The target is the allosteric (dimerisation) domain-containing protein of 2-isopropylmalate synthase LeuA from Gordonia.

Target sequence: MHTSNLTPAFFSRTADLPSGLREEAHALSTEELTERSSPAERGIRLHSWATSPADGDRLACRATIVVDNHDHRVEARATGQLGALTAMLYDVGAGVEIHRFHQRREGDEFITILLCGNDYDEWWAVGSGADGDEASRNALIAGANLLPR

Starting nanobody, numbered sequentially rather than by an antibody scheme: QVQLQESGGGLVQAGGSLRLSCTTSGFTFGINILSWFRQAPGEEREFVGAILWDIGVADYADSVEGRFTISRDNAKNTFYLQMNSLKTEDTAVYYCARARTYSWEYLSVENIDVWGQGTQVTVSS

Predicted structure:
Amino acid sequence: MHTSNLTPAFFSRTADLPSGLREEAHALSTEELTERSSPAERGIRLHSWATSPADGDRLACRATIVVDNHDHRVEARATGQLGALTAMLYDVGAGVEIHRFHQRREGDEFITILLCGNDYDEWWAVGSGADGDEASRNALIAGANLLPR
Amino acid sequence: QVQLQESGGGLVQAGGSLRLSCTTSGFTFGINILSWFRQAPGEEREFVGAILWDIGVADYADSVEGRFTISRDNAKNTFYLQMNSLKTEDTAVYYCARARTYSWEYLSVENIDVWGQGTQVTVSS
């Protein structure tokens, strides 16, 4: 029996993404990368996301994060969307640390790859989107779904 | 009103090390992504590395991975590019840069809203 680990060719490594794996990830279609990075039906989903300017260069972010079918309305202020989302995930008990990150562009899409960790483990997570912000949010949610809580 | 100023460039022999600094200034704080780019003569600016200021984590271009390190000093509003094991192909003008506010996209020069003036790094054999 296999669990959510069927995608871990990209998520089970604790070191830097090897160049061969980066080449292999390059060969994957957007659909394949999305499948491997979208475990949203299994626990943690980002249901809504909104931002507005705050004082200084800060961003006020609001979201609904679903954890095990329970909605959590969360807010955070940060200098960027990914910092805000990590704080929100911590608030709902699905905390994730970003240990490494990498972003690339393929045609009209962005791919964000994160080495995500917590007290127990480290995994590579992948997300895609029409812009880098969406790709990075998706990658972080994928990381949250892969790490034990 | 955010300004970026690089320093620390110079001439160094291959295999050597050099540290660049980028000092930020202005009355706006909270910089989300700060980057280093470089440009060799006749080429386009290329991404070197970026740091997520909020969490202090960095990404690097493949060509410099393992040799270059980005770090920050929040008290001085300064971030650094430590360049080790320098090669002649690292010769370029190095720029610090800030991505547009609210954006988490750092690879494209078009998404940079503040550039430094650049500092020359020359690596001789």

Every structure and binding outcome here comes from prediction, and none has been measured.

## Round 1: A58D/L107W

The binder's A58, in CDR2, grazes target F101, while its L107, in CDR3, brushes target Q103 and R104. What does A58D/L107W do to affinity?

It lowers predicted affinity, so the starting design remains the baseline. The variant cannot be placed reliably on the target, and we cannot tell which edit is responsible.

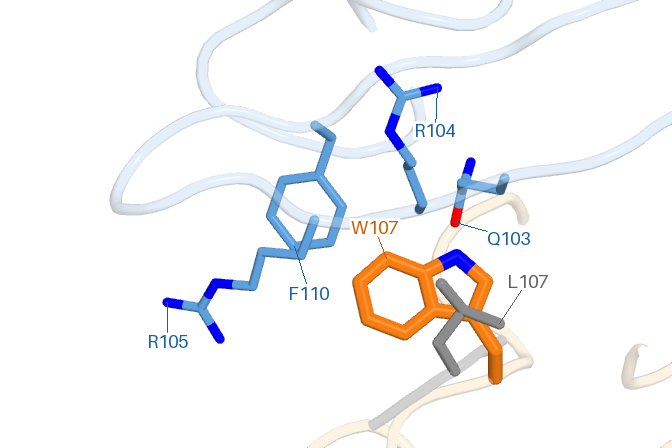
L107W overlaid on the earlier pose near target Q103, R104 and F110, with the old side chain gray, the new one orange and target residues blue. Throughout, dashed lines are the polar contacts of just the one model drawn; some don't hold up in repeat predictions, and the text doesn't count them.

## Round 2: D54L

In CDR2, D54 rests against target T79 and hydrogen-bonds to it. Is the D54L variant a stronger binder than the baseline?

No, it is predicted to be far weaker, and no trustworthy pose emerges. Leucine is close to aspartate in size, but its side chain cannot hydrogen-bond, which suggests that this site needs polar chemistry.

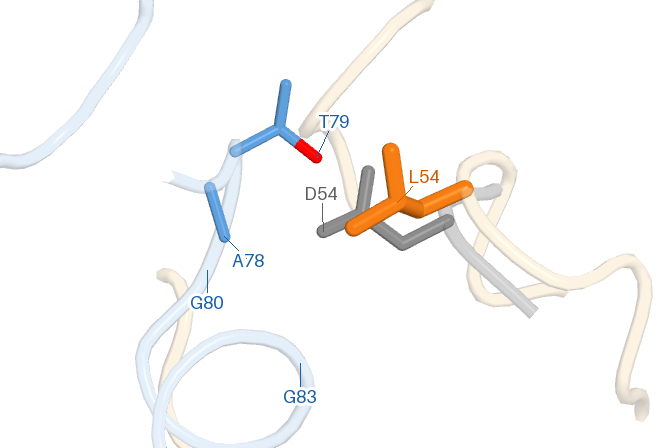
D54L overlaid on the earlier pose beside target T79, G80 and G83.

## Round 3: Y106I

Y106, in CDR3, lies against target F101 and hydrogen-bonds to the backbone of target Q103. How, does Y106I change binding?

It leaves predicted binding about as it is, and the baseline keeps tyrosine. Isoleucine makes no lasting contact with the target, so the contacts do not explain why the swap costs so little.

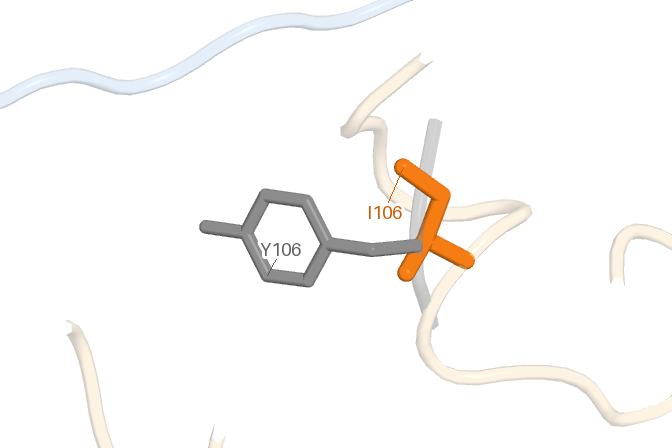
Y106I in the variant's pose, with no target residue near enough to draw.

## Round 4: I31K/D54L

I31, in CDR1, only skims target T79, the hydrogen-bond partner of the binder's D54. Is I31K/D54L likely to strengthen binding?

No, it is expected to weaken it greatly, and the variant finds no dependable pose. D54L did similar damage alone, so we learn little about lysine beyond its failure to rescue the design.

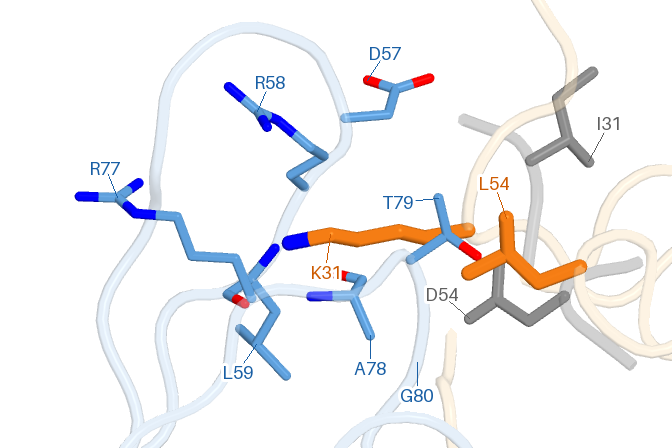
I31K/D54L overlaid on the earlier pose near target D57, R77, T79 and G80.

## Round 5: E105D

E105, in CDR3, leans on target F110. What does E105D do to the binder's affinity?

It raises computed affinity, and the edit enters the baseline. D105 makes only glancing contact with target Q103 and R105. Shortening the side chain may draw its charge away from an aromatic surface and toward more polar neighbours, though such faint contacts are thin evidence.

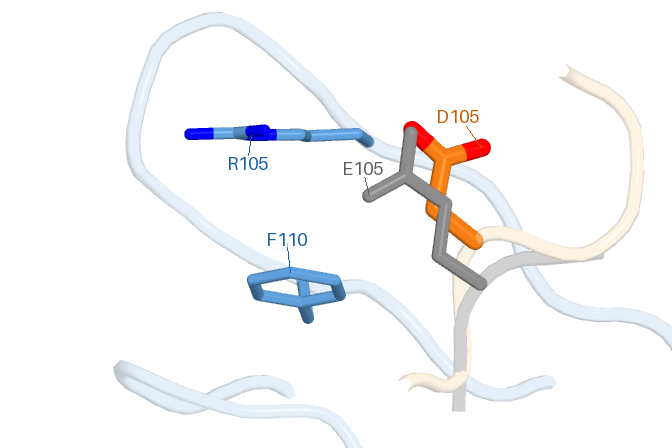
E105D in the variant's pose, with target R105 and F110.

## Round 6: I31D

The binder's I31 now sits at the fringe of the target loop, just reaching T79, G80 and neighbouring Q81. Does I31D make a stronger binder than the baseline?

Yes, stronger by prediction, and it is carried forward. Yet D31 lies near the like charge of target D133, and the binder's W104 loses its packing against target S136. These contacts do not account for the gain.

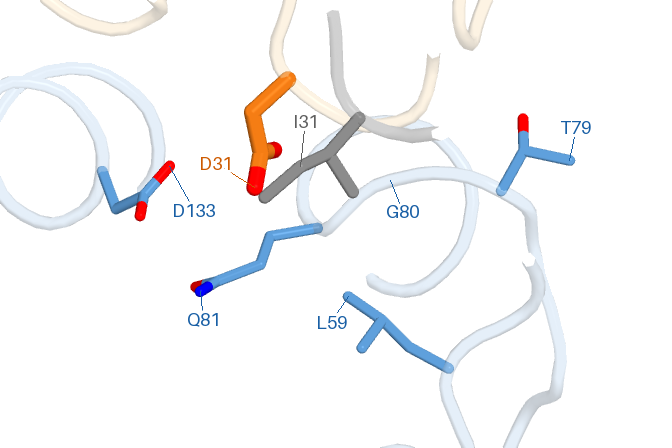
I31D among target T79, G80, Q81 and D133.

## Round 7: Y102D

The CDR3 residue Y102 has only a light touch on target F110. How does Y102D change binding?

It boosts modelled binding and joins the baseline. D102 holds no steady contact with the target, but the binder's W104 gains a hydrogen bond to the backbone of target I111. Perhaps removing a bulky ring lets the loop settle differently.

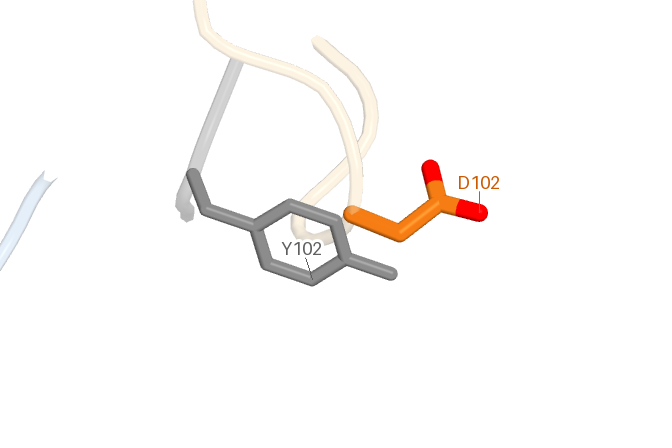
Y102D in the variant's pose, with no target residue within drawing distance.

## Round 8: A99L/L107D

Within CDR3, A99 makes no stable target contact, and L107 now rests on target D16. Is A99L/L107D likely to strengthen binding?

Yes, the prediction improves, and both edits stay. L99 still has no steady partner, while D107 forms a salt bridge with target R104. The binder's D105 also settles against R104 and hydrogen-bonds to the backbone of target R105. The backbone of binder W104 gains a hydrogen bond to target Q103, as binder Y106 loses its bond to that residue's backbone. Charge pairing is a plausible cause, but L99 could help by shaping the loop.

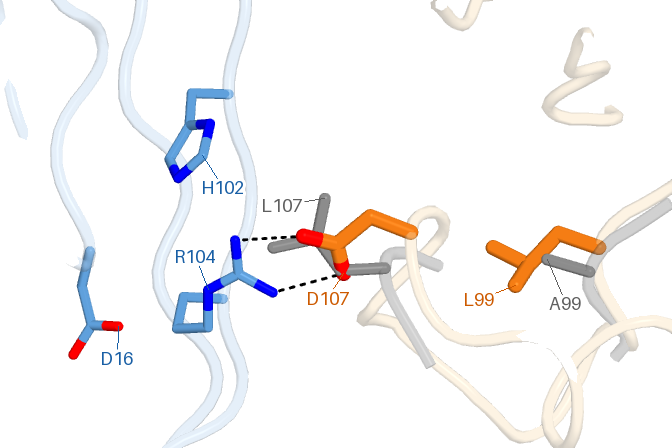
A99L/L107D with target D16, H102 and R104.

## Round 9: D31T

In the current baseline, the binder's D31 just reaches target T79 and G80. What does D31T do to affinity?

Nothing meaningful: predicted affinity holds steady, and aspartate stays. Threonine grazes the same residues, and binder D54 adds a hydrogen bond to the backbone of target L82. The earlier gain over isoleucine may therefore reflect a smaller, polar side chain more than a negative charge.

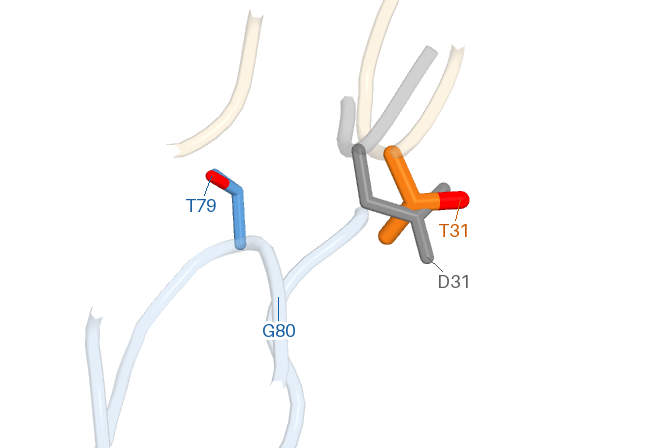
D31T beside target T79 and G80.

## Round 10: D59E/W104H

D59, in CDR2, lies against target F101 and hydrogen-bonds to target H102. W104, in CDR3, nestles among target Q103, R104, F110 and G132, bonding through its own backbone to Q103 and through its side chain to the backbone of target I111. Is the D59E/W104H variant stronger than the baseline?

Yes, it is predicted to be stronger and becomes the baseline. E59 trades the H102 bond for one to the F101 backbone, still packs there, and adds packing and a salt bridge with target R100. H104 keeps tryptophan's contacts, adding packing against I111 and hydrogen bonds to target Q103 and T112. Elsewhere, binder I33, V57 and D62 lose contacts with target F101, H99 and R22, respectively.

Glutamate's longer reach and histidine's compact ring, able to donate and accept hydrogen bonds, both seem to suit these target strands. Neither can be credited alone.

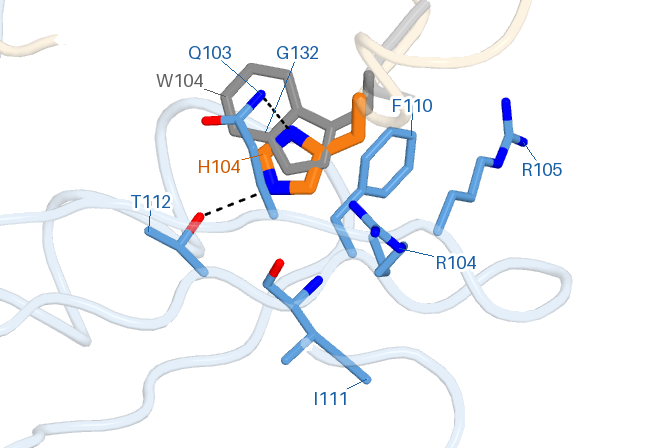
W104H among target Q103, R104, F110, I111, T112 and G132.

## Round 11: A58V/Y106Q

The binder's A58 skims target F101. Its Y106 now lies across target F101 and Q103, hydrogen-bonding to the F101 backbone and to target H102. How does A58V/Y106Q change binding?

It sharply erodes predicted binding and is dropped. V58 brushes target H99, R100 and F101, while Q106 rests on F101 and H102 and bonds to the Q103 backbone. Despite some new contacts elsewhere, binder E59 loses its bond to F101, and the backbone of binder H104 its bond to Q103. Tyrosine may support this network, though valine could also disturb it.

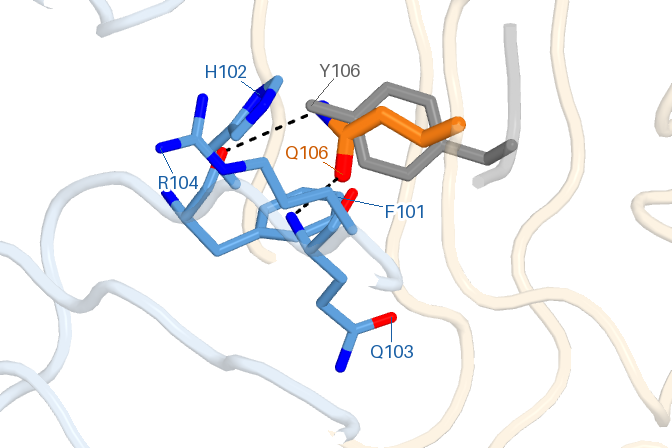
Y106Q with target F101, H102, Q103 and R104.

## Round 12: D54S

By now the binder's D54 sits against target G80, hydrogen-bonding to target T79 and the backbone of G80, L82 and G83. Is D54S likely to strengthen binding?

No, it is predicted to weaken it, so aspartate stays. Serine keeps the G80 packing but none of those bonds, although binder D31 picks up one to L82. A target helix begins here, and its exposed backbone NH groups probably favor a carboxylate over a short hydroxyl.

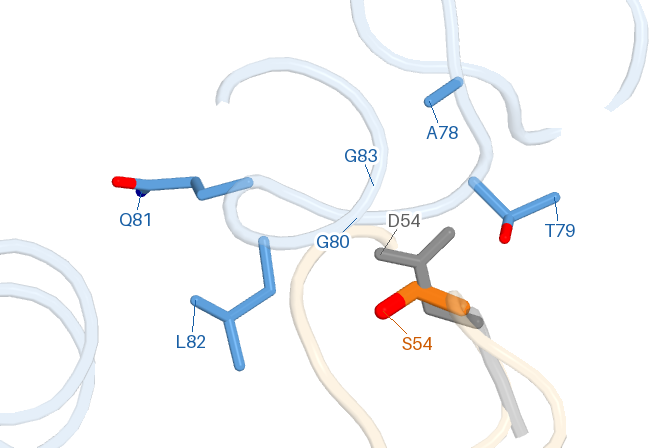
D54S beside target T79, G80, L82 and G83.

## Round 13: I51V/Y106V

I51, in CDR2, scarcely meets target F101, whereas binder Y106 engages target F101, H102 and Q103. What does I51V/Y106V do to affinity?

It lowers computed affinity greatly, and the baseline stands. V51 still grazes F101, but V106 only brushes F101 and Q103, and binder H104 loses its hydrogen bonds to Q103. Losing tyrosine is the likelier cause, although it is not isolated. Since Y106I was neutral earlier, any need for tyrosine would have arisen as the interface changed.

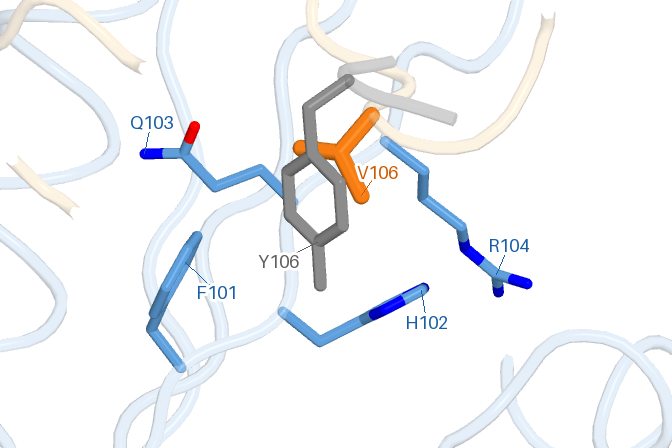
Y106V with target F101, H102, Q103 and R104.

## Round 14: D31L/V57W

The binder's D31 rests on target G80, close to target D133, and V57, in CDR2, fits against target I98, R100 and F101. Is D31L/V57W a stronger binder than the baseline?

No, it is modelled as far weaker, with no credible pose, and is set aside. Tryptophan may be too large for valine's place, but returning a hydrophobic residue to position 31 could also hurt.

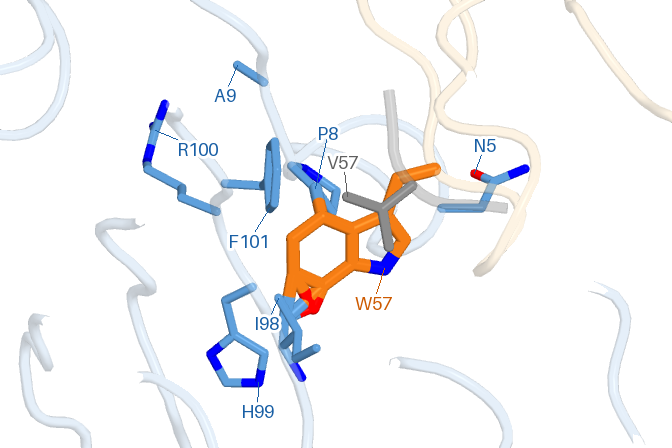
V57W near target I98, H99, R100 and F101.

## Round 15: I51Y

The binder's I51 has only marginal contact with target F101. How does I51Y change binding?

It severely erodes predicted binding, so isoleucine stays. Y51 has no persistent target contact. Some contacts appear elsewhere, but binder V57 comes off F101, and binder H104 loses a hydrogen bond to target Q103 and its packing on target R104. Position 51 probably faces into the nanobody, where a large ring could distort the binding surface.

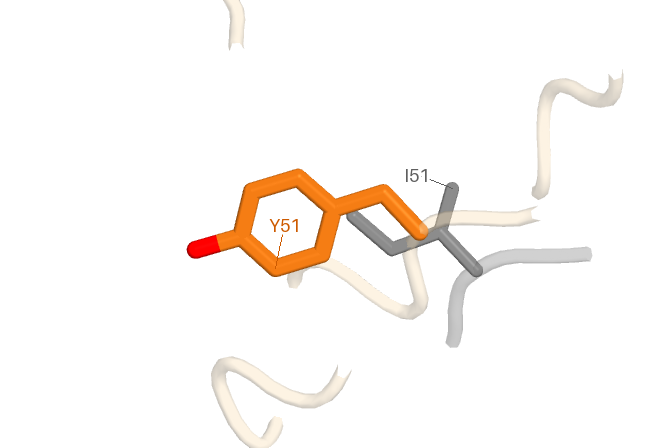
I51Y, with no target residue close enough to show.

## Round 16: D54W

Recall that the binder's D54 hydrogen-bonds to target T79 and the backbone of G80, L82 and G83. Is D54W likely to strengthen binding?

No, it is expected to weaken it greatly and is not kept. Tryptophan merely lies against T79, and new backbone bonds from CDR1 to the target do not compensate. A broad ring apparently cannot replace the carboxylate's polar network.

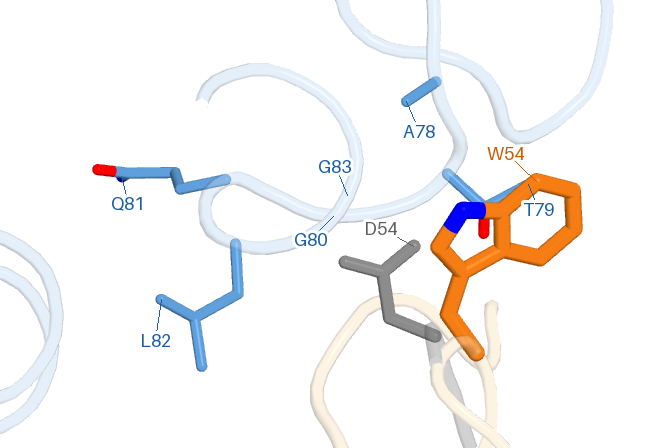
D54W beside target T79, G80, L82 and G83.

## Round 17: D54N

Asparagine offers nearly the same shape as the binder's D54, without the charge, at that same site from target T79 to G83. What does D54N do to affinity?

It lowers predicted affinity steeply, leaving the baseline unchanged. The pose shifts, and N54 only skirts target G80, Q81, G132 and D133. Shape seems insufficient: the amide replaces an accepting oxygen with a donor and gives up the charge that suits the start of a helix.

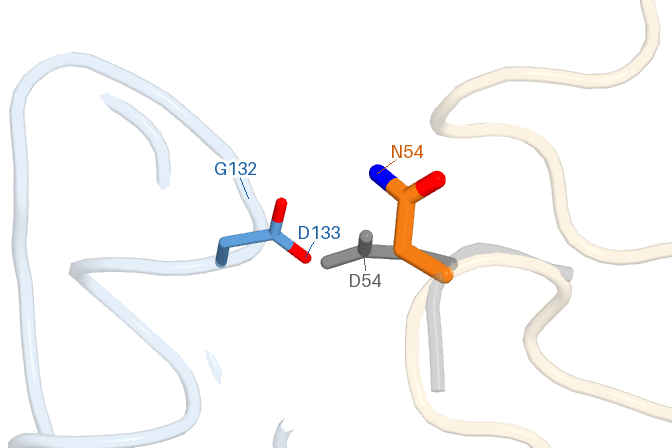
D54N in the variant's pose, near target G132 and D133.

## Round 18: H104T

The binder's H104 sits among target Q103, R104, F110, I111 and G132, hydrogen-bonding to Q103, T112 and the I111 backbone. Is the H104T variant stronger than the baseline?

No, it is predicted to be weaker, and histidine stays. Threonine still packs against Q103, R104 and F110 and bonds to the backbone of target R104 and R105, but loses histidine's hydrogen bonds. It is probably too short to reach I111, T112 and G132.

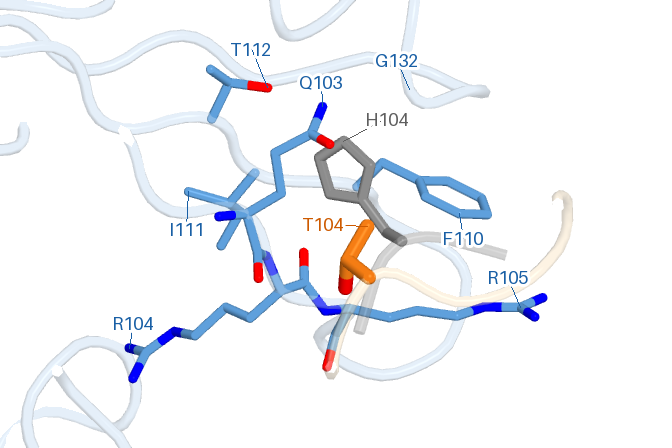
H104T among target Q103, R104, R105, F110, I111 and T112.

## What the target asks of a binder

The best design is the baseline from round 10, carrying I31D/D59E/A99L/Y102D/W104H/E105D/L107D. It is predicted to bind far better than the start, and its interface is modelled with confidence.

Final sequence: QVQLQESGGGLVQAGGSLRLSCTTSGFTFGDNILSWFRQAPGEEREFVGAILWDIGVAEYADSVEGRFTISRDNAKNTFYLQMNSLKTEDTAVYYCARLRTDSHDYDSVENIDVWGQGTQVTVSS

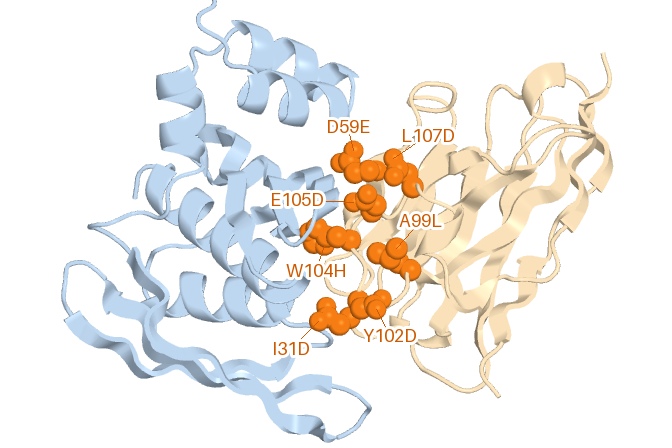
The whole final complex, with the target pale blue, the binder pale orange and side chains that differ from the start as orange spheres.

The predictions most clearly favor aspartate at binder position 54, where it meets the backbone at the start of a target helix. Serine, asparagine, leucine and tryptophan all fall short.

Along the target strand from I98 to R105, the favored design sets aliphatic L52, I55 and V57 against the patch around target I98 and F101, and pairs E59 and D107 with target R100 and R104. Its H104 and Y106 supply rings that both pack and hydrogen-bond, though the support for E59, D107 and Y106 comes from paired edits. At the binder's margins, the predictions prefer aspartate at 102 and 105, and a small polar residue at 31.

They argue against removing the carboxylate at 54, shrinking 104 to threonine, and adding bulk at 51 and possibly 57. Once the surrounding network has formed, they also appear to favor leaving the tyrosine at 106 in place.